# Designing a minibinder for a halobacterial PD(D/E)XK endonuclease domain

The starting design is a 73-residue minibinder with three helices, set against a PD(D/E)XK endonuclease domain-containing protein from Halobacteria.

Target sequence: MSEDLFPSQERGRDASEWVAAQFSLERADGRDWCDLVNPRTGAKHEVKSARPDRRFRIWEDNHRSLTASDGQNVAWYDFVILSSGSTPEPLDHRRMKPATVTQLVKDRGGWNRAGHSKRDGRQHKLPVSEVF

Starting binder: MMTEAEREAERAEVRRLLRRAQRLERQQGGDFEAGRAMVDKLLSHPNPTARDFAKVKRMLRYHIEELEAAQAR

In silico complex, binder last:
Amino acid sequence: MSEDLFPSQERGRDASEWVAAQFSLERADGRDWCDLVNPRTGAKHEVKSARPDRRFRIWEDNHRSLTASDGQNVAWYDFVILSSGSTPEPLDHRRMKPATVTQLVKDRGGWNRAGHSKRDGRQHKLPVSEVF
Amino acid sequence: MMTEAEREAERAEVRRLLRRAQRLERQQGGDFEAGRAMVDKLLSHPNPTARDFAKVKRMLRYHIEELEAAQAR
Repeated sequence: MSEDLFPSQERGRDASEWVAAQFSLERADGRDWCDLVNPRTGAKHEVKSARPDRRFRIWEDNHRSLTASDGQNVAWYDFVILSSGSTPEPLDHRRMKPATVTQLVKDRGGWNRAGHSKRDGRQHKLPVSEVF
Repeated sequence: MMTEAEREAERAEVRRLLRRAQRLERQQGGDFEAGRAMVDKLLSHPNPTARDFAKVKRMLRYHIEELEAAQAR
């Protein structure tokens, strides 16, 4: 396996900390809707992670914000596959433009209400296989 | 499976991408230590796979793309 080639996540922190370390990104303000920002360009990054056979959860409201940001500056999704186990390690990473995600969501039936999510609004669960 | 010749070609390409990313980073006041660490780990691996090279090259290219965008500002 190739998981040893990526730096380990420190102390089981989320995928956002790993992405930030790899690309010199900074955490966005705690009140901001996105996860990370590039301090040199202002580009905004939304980080999604999932186990290999699971799905990335994309919220419609965040997606619309990220899409609008890409129209004014630069915006990305950063998708991360995490290993199973008590201390997940990043196995793979890929970026995707918001517009590409829009098309994937449309092709897969659009946004849906979450049945047992605590969060109001609509979502789409994008399979890992659609990104990787 | 990769042949040794293919592996050597991939190592050369990864080194080239790293040098390009480091040059761009330096021109903008940084050092890109995370990228150097990742590549050093890949290059010290005795038998890296084609998938290992693809992952590292993809991450280097993403970093280059953002650095080039920052430079164009």

Helix 3 supplies most of the interface. Its Met59, Tyr62 and His63 gather around target Phe23, Arg51 and Arg58 form salt bridges with target Asp92, and Glu66 pairs with target Arg95. Helix 2 lies along target Asp4, Leu5 and Phe6, while Glu25 in helix 1 reaches target Arg40.

None of these binders has been made or assayed, so all structures and binding effects are predictions. Each variant is built on, and compared with, the best design so far, called the parent.

Variant 1. What does Glu25Gln + Leu67Arg, in helices 1 and 3, do? Result: The predicted effect is strongly negative, and no reliable binding pose emerges. In the parent, Glu25 forms a salt bridge with target Arg40, which Leu67 just grazes. Removing a negative charge and adding a positive one beside that arginine is plausibly unfavorable, though either edit could be responsible.

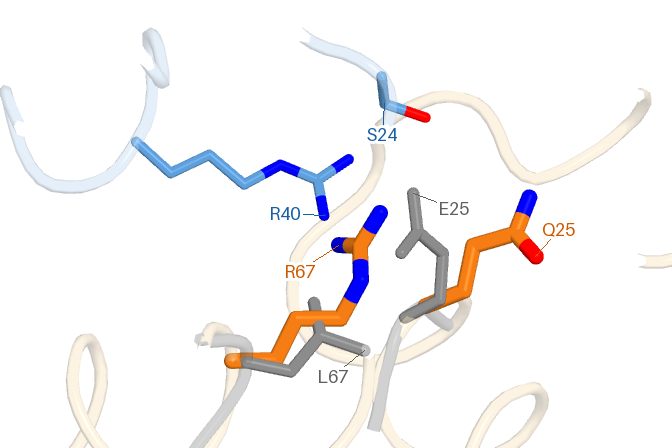
Glu25Gln + Leu67Arg overlaid on the parent's pose near target Ser24 and Arg40, with old side chains gray, new ones orange and target residues blue. Each close-up shows one of several predicted models, with close polar atoms joined by dashes; a bond that most other predictions lack is treated as absent in the text.

Variant 2. How does Gln28Phe, in helix 1, fare? Result: It is predicted to bind much more tightly and becomes the parent. Gln28 hardly reaches target Arg40, whereas the phenylalanine rests against it. An aromatic ring offers a broad surface for arginine's long side chain and flat charged end, which probably explains the gain. Binder Leu67 also settles against Arg40, and Glu66 against target Ala43.

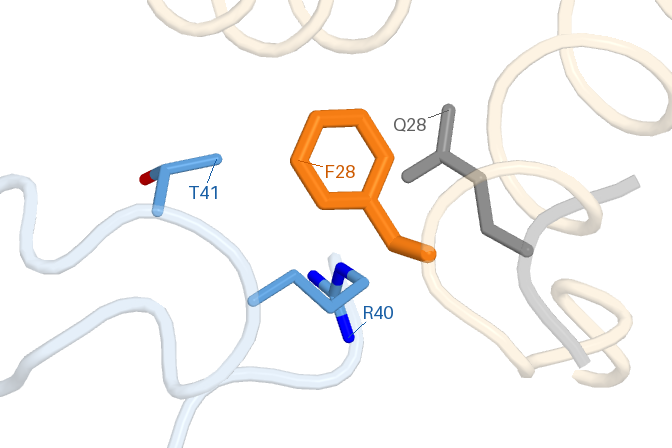
Gln28Phe with target Arg40 and Thr41.

Variant 3. What follows from Glu65Phe + Leu67Trp, both in helix 3? Result: The modelled interface deteriorates sharply. Position 65 still meets target Trp76 and position 67 still meets target Arg40, so the larger rings gain no new partners. Binder Lys41 loses its hydrogen bond to the backbone of target Asp4. The added bulk may disturb the fit, but the contacts do not single out either edit.

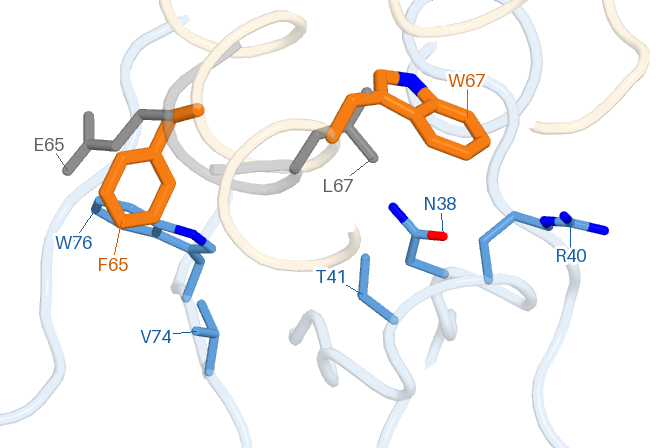
Glu65Phe + Leu67Trp with target Asn38, Arg40, Thr41, Val74 and Trp76.

Variant 4. What happens with Phe32Tyr + Asp52Ala, in a loop and helix 3? Result: The pair is predicted to be highly damaging, leaving the binder without a dependable placement. The parent's Phe32 only brushes target Gln22, while Asp52 hydrogen-bonds to target Ser2 and touches Leu5. Alanine cannot make that bond, a possible cause, although the tyrosine's added hydroxyl may also matter.

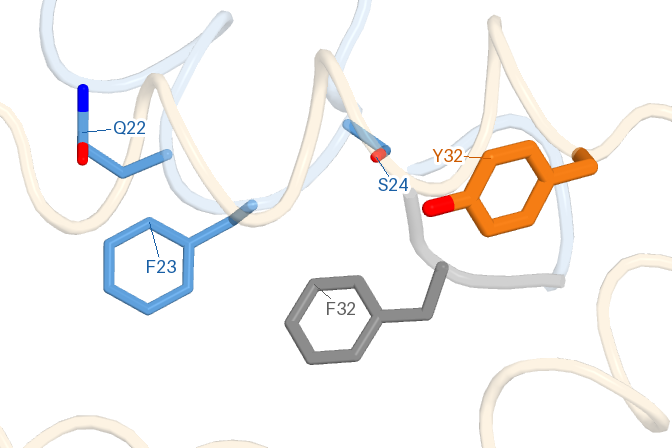
Phe32Tyr overlaid on the parent's pose near target Gln22, Phe23 and Ser24.

Variant 5. How does the design respond to Lys41Tyr + Glu66Asn, in helices 2 and 3? Result: It is predicted to bind far more weakly, and its pose becomes uncertain. The parent's Lys41 bonds to the backbone of target Asp4. Its Glu66 hydrogen-bonds to target Asn38, His45 and Trp76 and pairs with Arg95. Asparagine is shorter and uncharged, so it probably cannot sustain that network, though the two edits are not separated.

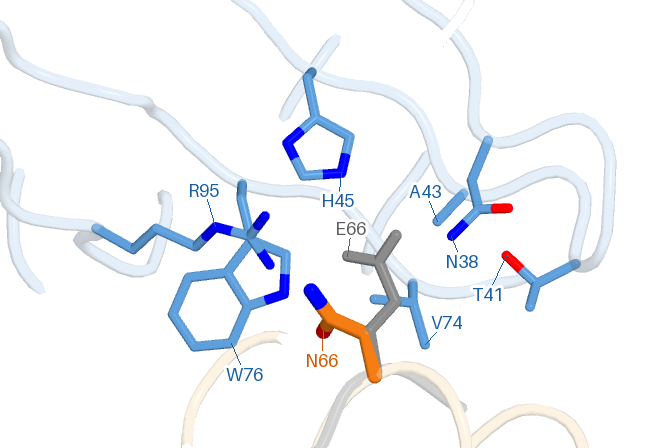
Glu66Asn overlaid on the parent's pose near target Asn38, His45, Trp76 and Arg95.

Variant 6. What is the effect of Tyr62Thr, in the middle of helix 3? Result: The predicted effect is negative and large. Tyrosine spans target Phe23, His93, Arg94 and Arg95 and hydrogen-bonds to the Arg95 backbone. Threonine retains contact with Phe23 and Arg95 but loses the rest, and helix 2 gives up contacts too. This site appears to need both the ring's breadth and its far-reaching hydroxyl.

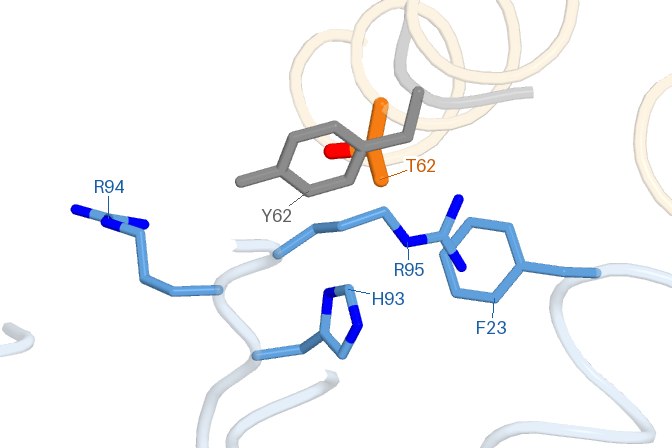
Tyr62Thr with target Phe23, His93, Arg94 and Arg95.

Variant 7. Where does Glu25Asp + Arg58Glu, in helices 1 and 3, lead? Result: The pair is predicted to be tolerated, with no clear gain, so the parent stays. Asp25 keeps the salt bridge to target Arg40. Arg58 pairs with target Asp92 but lies close to the like-charged Arg94; Glu58 pairs with Arg94 instead, and binder Lys55 takes up Asp92. With opposite charges so close on the target, one arrangement seems able to replace another.

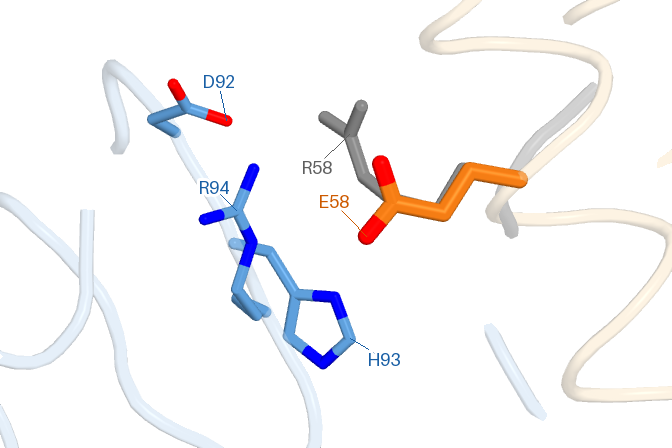
Arg58Glu with target Asp92, His93 and Arg94.

Variant 8. What comes of Gln27Glu + Met38Ile, in helices 1 and 2? Result: The modelled interface improves, and this variant becomes the parent. Position 27 has no lasting target contact before or after. The parent's Met38 only skims target Gln22, whereas Ile38 nestles against target Phe6 and Pro7. Binder Phe28 also reaches target Thr41, while a few contacts elsewhere lapse. The branched hydrophobic side chain plausibly suits the two nonpolar rings, but neither edit is tried alone.

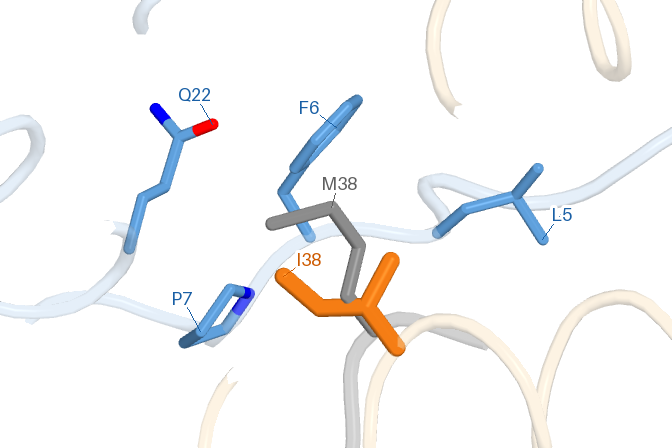
Met38Ile with target Leu5, Phe6, Pro7 and Gln22.

Variant 9. How does His45Tyr + Lys55Ala, in a loop and helix 3, compare? Result: The predicted effect is neutral, and the parent is kept. Binder His45 scarcely meets target Glu3, while Tyr45 lies against target Ser2 and Leu5. Ala55 loses the lysine's bond to the backbone of target Leu91, but keeps Phe6 and adds Met1. The new packing may offset the lost bond.

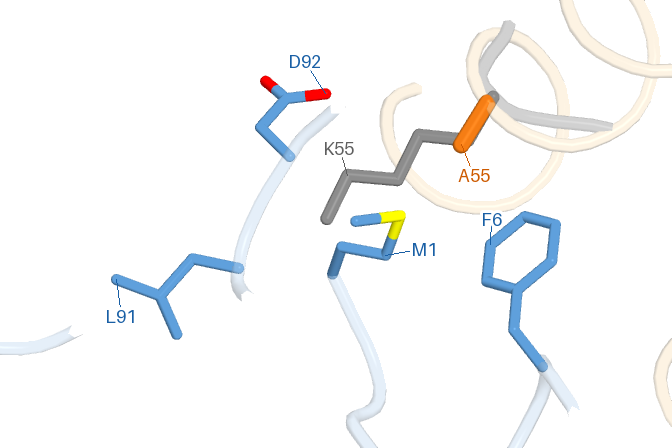
Lys55Ala with target Met1, Phe6, Leu91 and Asp92.

Variant 10. What does Phe32Met + Arg58Lys, in a loop and helix 3, change? Result: This variant is predicted to bind more weakly. Met32 loses the faint contact with target Gln22. Lys58 keeps the salt bridge to target Asp92 and bonds to the His93 backbone, but no longer leans on Arg94. Binder Glu25 also loses its packing against target Arg40. Reduced packing may be the cost, though it cannot be assigned to one edit.

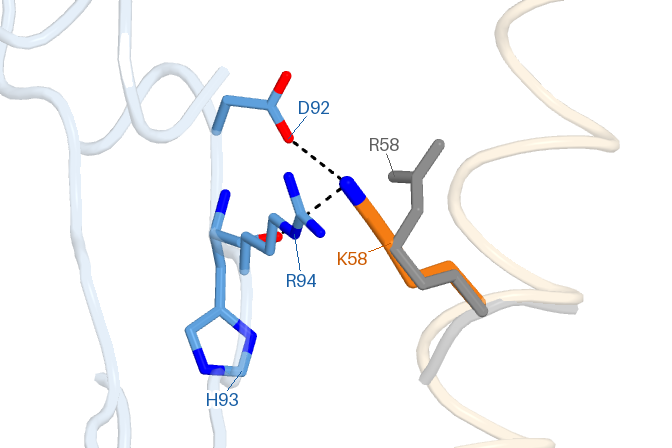
Arg58Lys with target Asp92, His93 and Arg94.

Variant 11. What happens with Gly30Ala + Lys55Ala, in a loop and helix 3? Result: The modelled interface deteriorates greatly. Ala30 touches target Arg40, where glycine has no steady partner. Ala55 again meets target Met1 and Phe6 and gives up the Leu91 backbone bond. Since Lys55Ala is tolerated alongside His45Tyr, suspicion falls on Gly30Ala, although this pair cannot settle the matter.

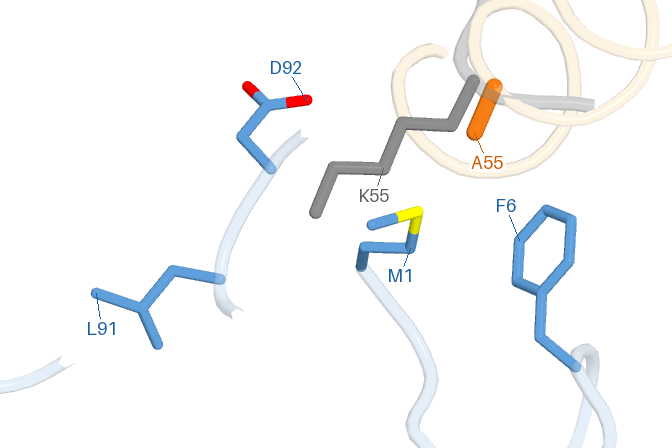
Lys55Ala with target Met1, Phe6, Leu91 and Asp92.

Variant 12. How does the loop edit His45Tyr fare alone? Result: It is predicted to be very damaging. The histidine's slight contact with target Glu3 disappears, and the tyrosine finds no stable partner. The binder shifts, parting Glu25 from target Arg40 and Ile38 from target Phe6. The contrast with variant 9 suggests that Tyr45 is accommodated only in some contexts, perhaps when a smaller residue at 55 leaves room.

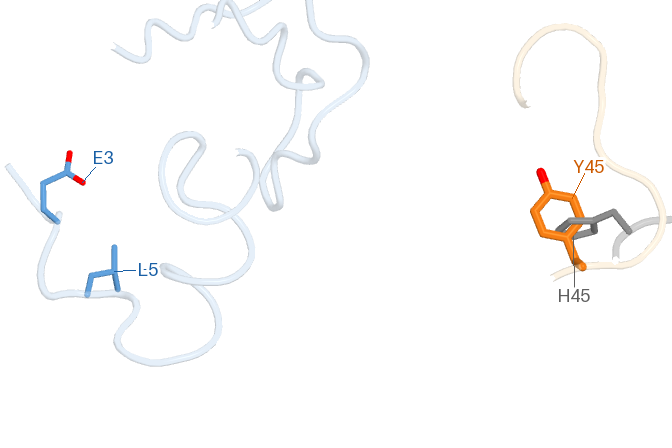
His45Tyr with target Glu3 and Leu5.

Variant 13. What is the outcome of Glu25Ile, in helix 1? Result: Binding is predicted to be much weaker. Glutamate both lies against target Arg40 and forms a salt bridge with it, and isoleucine does neither. Binder Ile38 also loses target Pro7. Together with the tolerated aspartate in variant 7 and the unfavorable glutamine-containing variant 1, this points to a need for negative charge here.

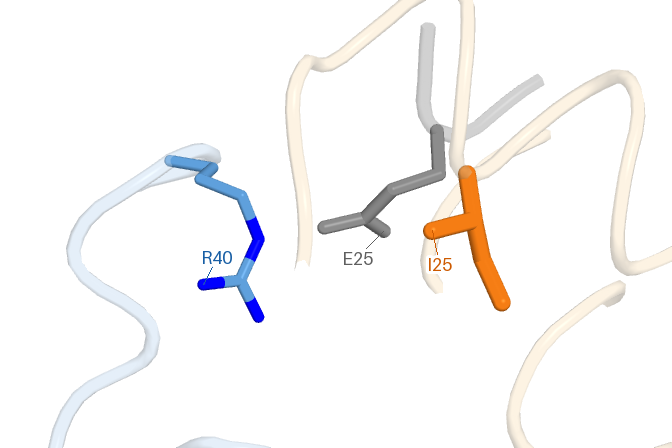
Glu25Ile with target Arg40.

Variant 14. What does Met59Ile + Glu65Ile do in helix 3? Result: The predicted effect is strongly negative. Met59 touches both target Phe6 and Phe23, but Ile59 reaches only Phe23. Ile65 stays against target Trp76, as the glutamate does. The shorter reach at 59 may contribute, as may placing two beta-branched residues, which favor helices less, in the main binding helix.

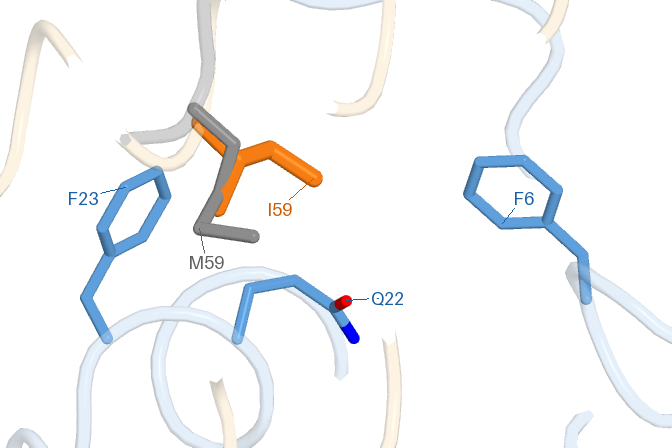
Met59Ile with target Phe6, Gln22 and Phe23.

Variant 15. How does Phe32Glu + Lys55His, in a loop and helix 3, turn out? Result: The modelled interface deteriorates markedly. Glu32 has no persistent target contact in place of the light touch on Gln22. His55 loses target Phe6 and the Leu91 backbone bond and merely grazes Asp92. Binder Ile38 also leaves target Phe6 and Pro7. Loosening of this hydrophobic patch is a likely cause, and either edit could trigger it.

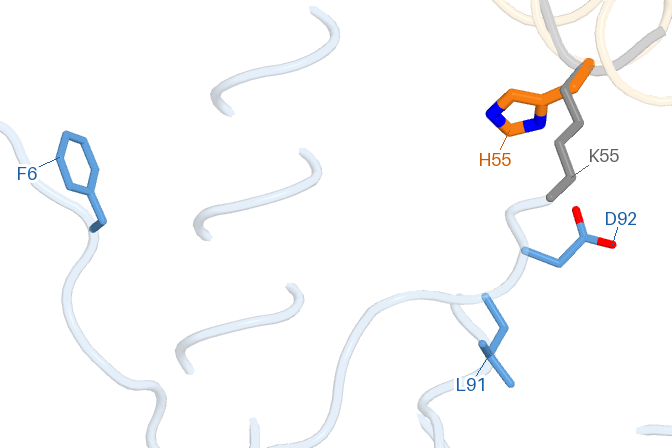
Lys55His with target Phe6, Leu91 and Asp92.

Variant 16. What does the loop edit Gly30Ala do by itself? Result: It is predicted to bind far more weakly. Alanine again gains contact with target Arg40, but binder Glu25 loses its packing there, Phe28 leaves target Thr41, and Met59 leaves target Phe6. The methyl group may crowd the site, or the loop may need a backbone shape that favors glycine. This edit could therefore account for variant 11.

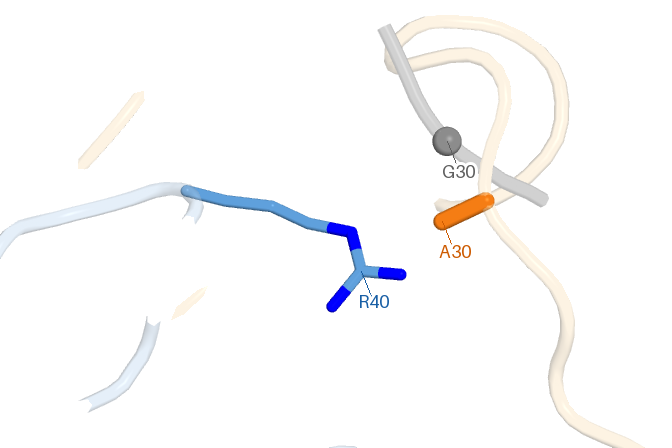
Gly30Ala with target Arg40.

Variant 17. What about Met59Ile on its own, in helix 3? Result: The predicted effect is negative, though milder than in variant 14. Here isoleucine keeps both target Phe6 and Phe23, and the only contact lost is between binder Ile38 and target Pro7. The contacts explain little, but flexible, unbranched methionine may fit between the rings better.

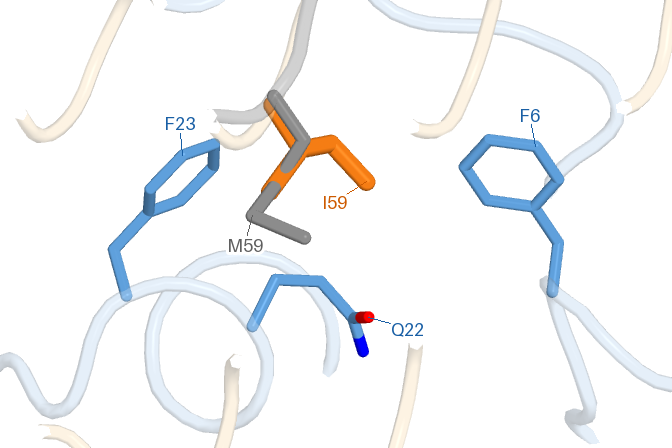
Met59Ile with target Phe6, Gln22 and Phe23.

Variant 18. What follows from Met59Arg + Tyr62Asp, both in helix 3? Result: These edits are predicted to be severely damaging, and no trustworthy pose is found. In the parent, Met59 touches target Phe6 and Phe23, while Tyr62 covers Phe23 and His93 through Arg95. Both edits bring charge to the aromatic patch, where shedding water is probably too costly, although their separate shares are unknown.

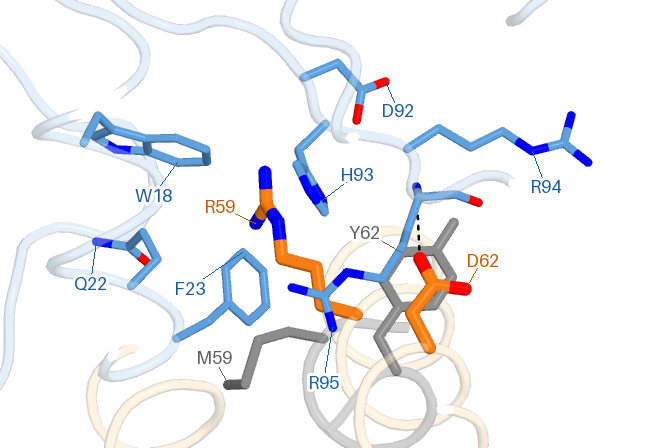
Met59Arg + Tyr62Asp overlaid on the parent's pose near target Trp18, Phe23, His93, Arg94 and Arg95.

The best design overall is variant 8, which carries Gln27Glu + Gln28Phe + Met38Ile. It is predicted to bind much more tightly than the starting design, with a confidently modelled interface.

Final binder: MMTEAEREAERAEVRRLLRRAQRLEREFGGDFEAGRAIVDKLLSHPNPTARDFAKVKRMLRYHIEELEAAQAR

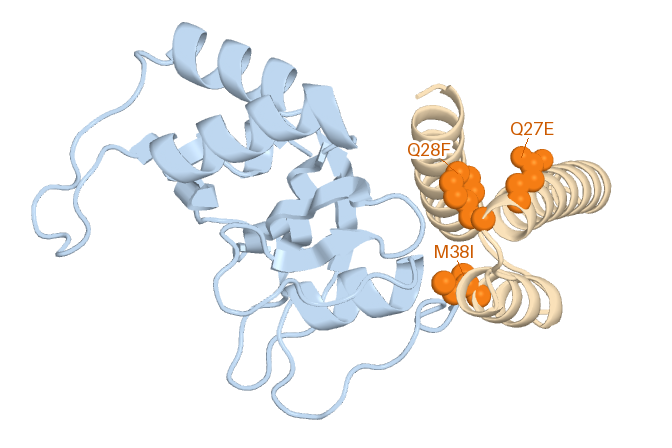
The final complex, with the target pale blue, the binder pale orange and the side chains that differ from the start as orange spheres.

What does this target want from a binder? The predictions favor hydrophobic cover for target Phe6, Pro7 and Phe23: methionine at binder position 59, tyrosine at 62 with its bond to the Arg95 backbone, and probably isoleucine at 38. At target Arg40, they favor an acidic side chain at binder position 25 and an aromatic ring at 28.

The favored design also keeps binder Glu66 beside target Asn38, His45 and Arg95, Asp52 beside target Ser2, and Lys41 and Lys55 bonded to the target backbone. The evidence for these is less direct, because they change only in paired edits. Binder position 58, near target Asp92 and Arg94, appears able to take either charge in a suitable context.

The predictions argue against shrinking binder Tyr62, removing the charge at 25, replacing Gly30 with alanine, putting isoleucine at 59 or introducing Tyr45 alone. Less certainly, they also discourage charge at 59 and 62 and bulky rings at 65 and 67.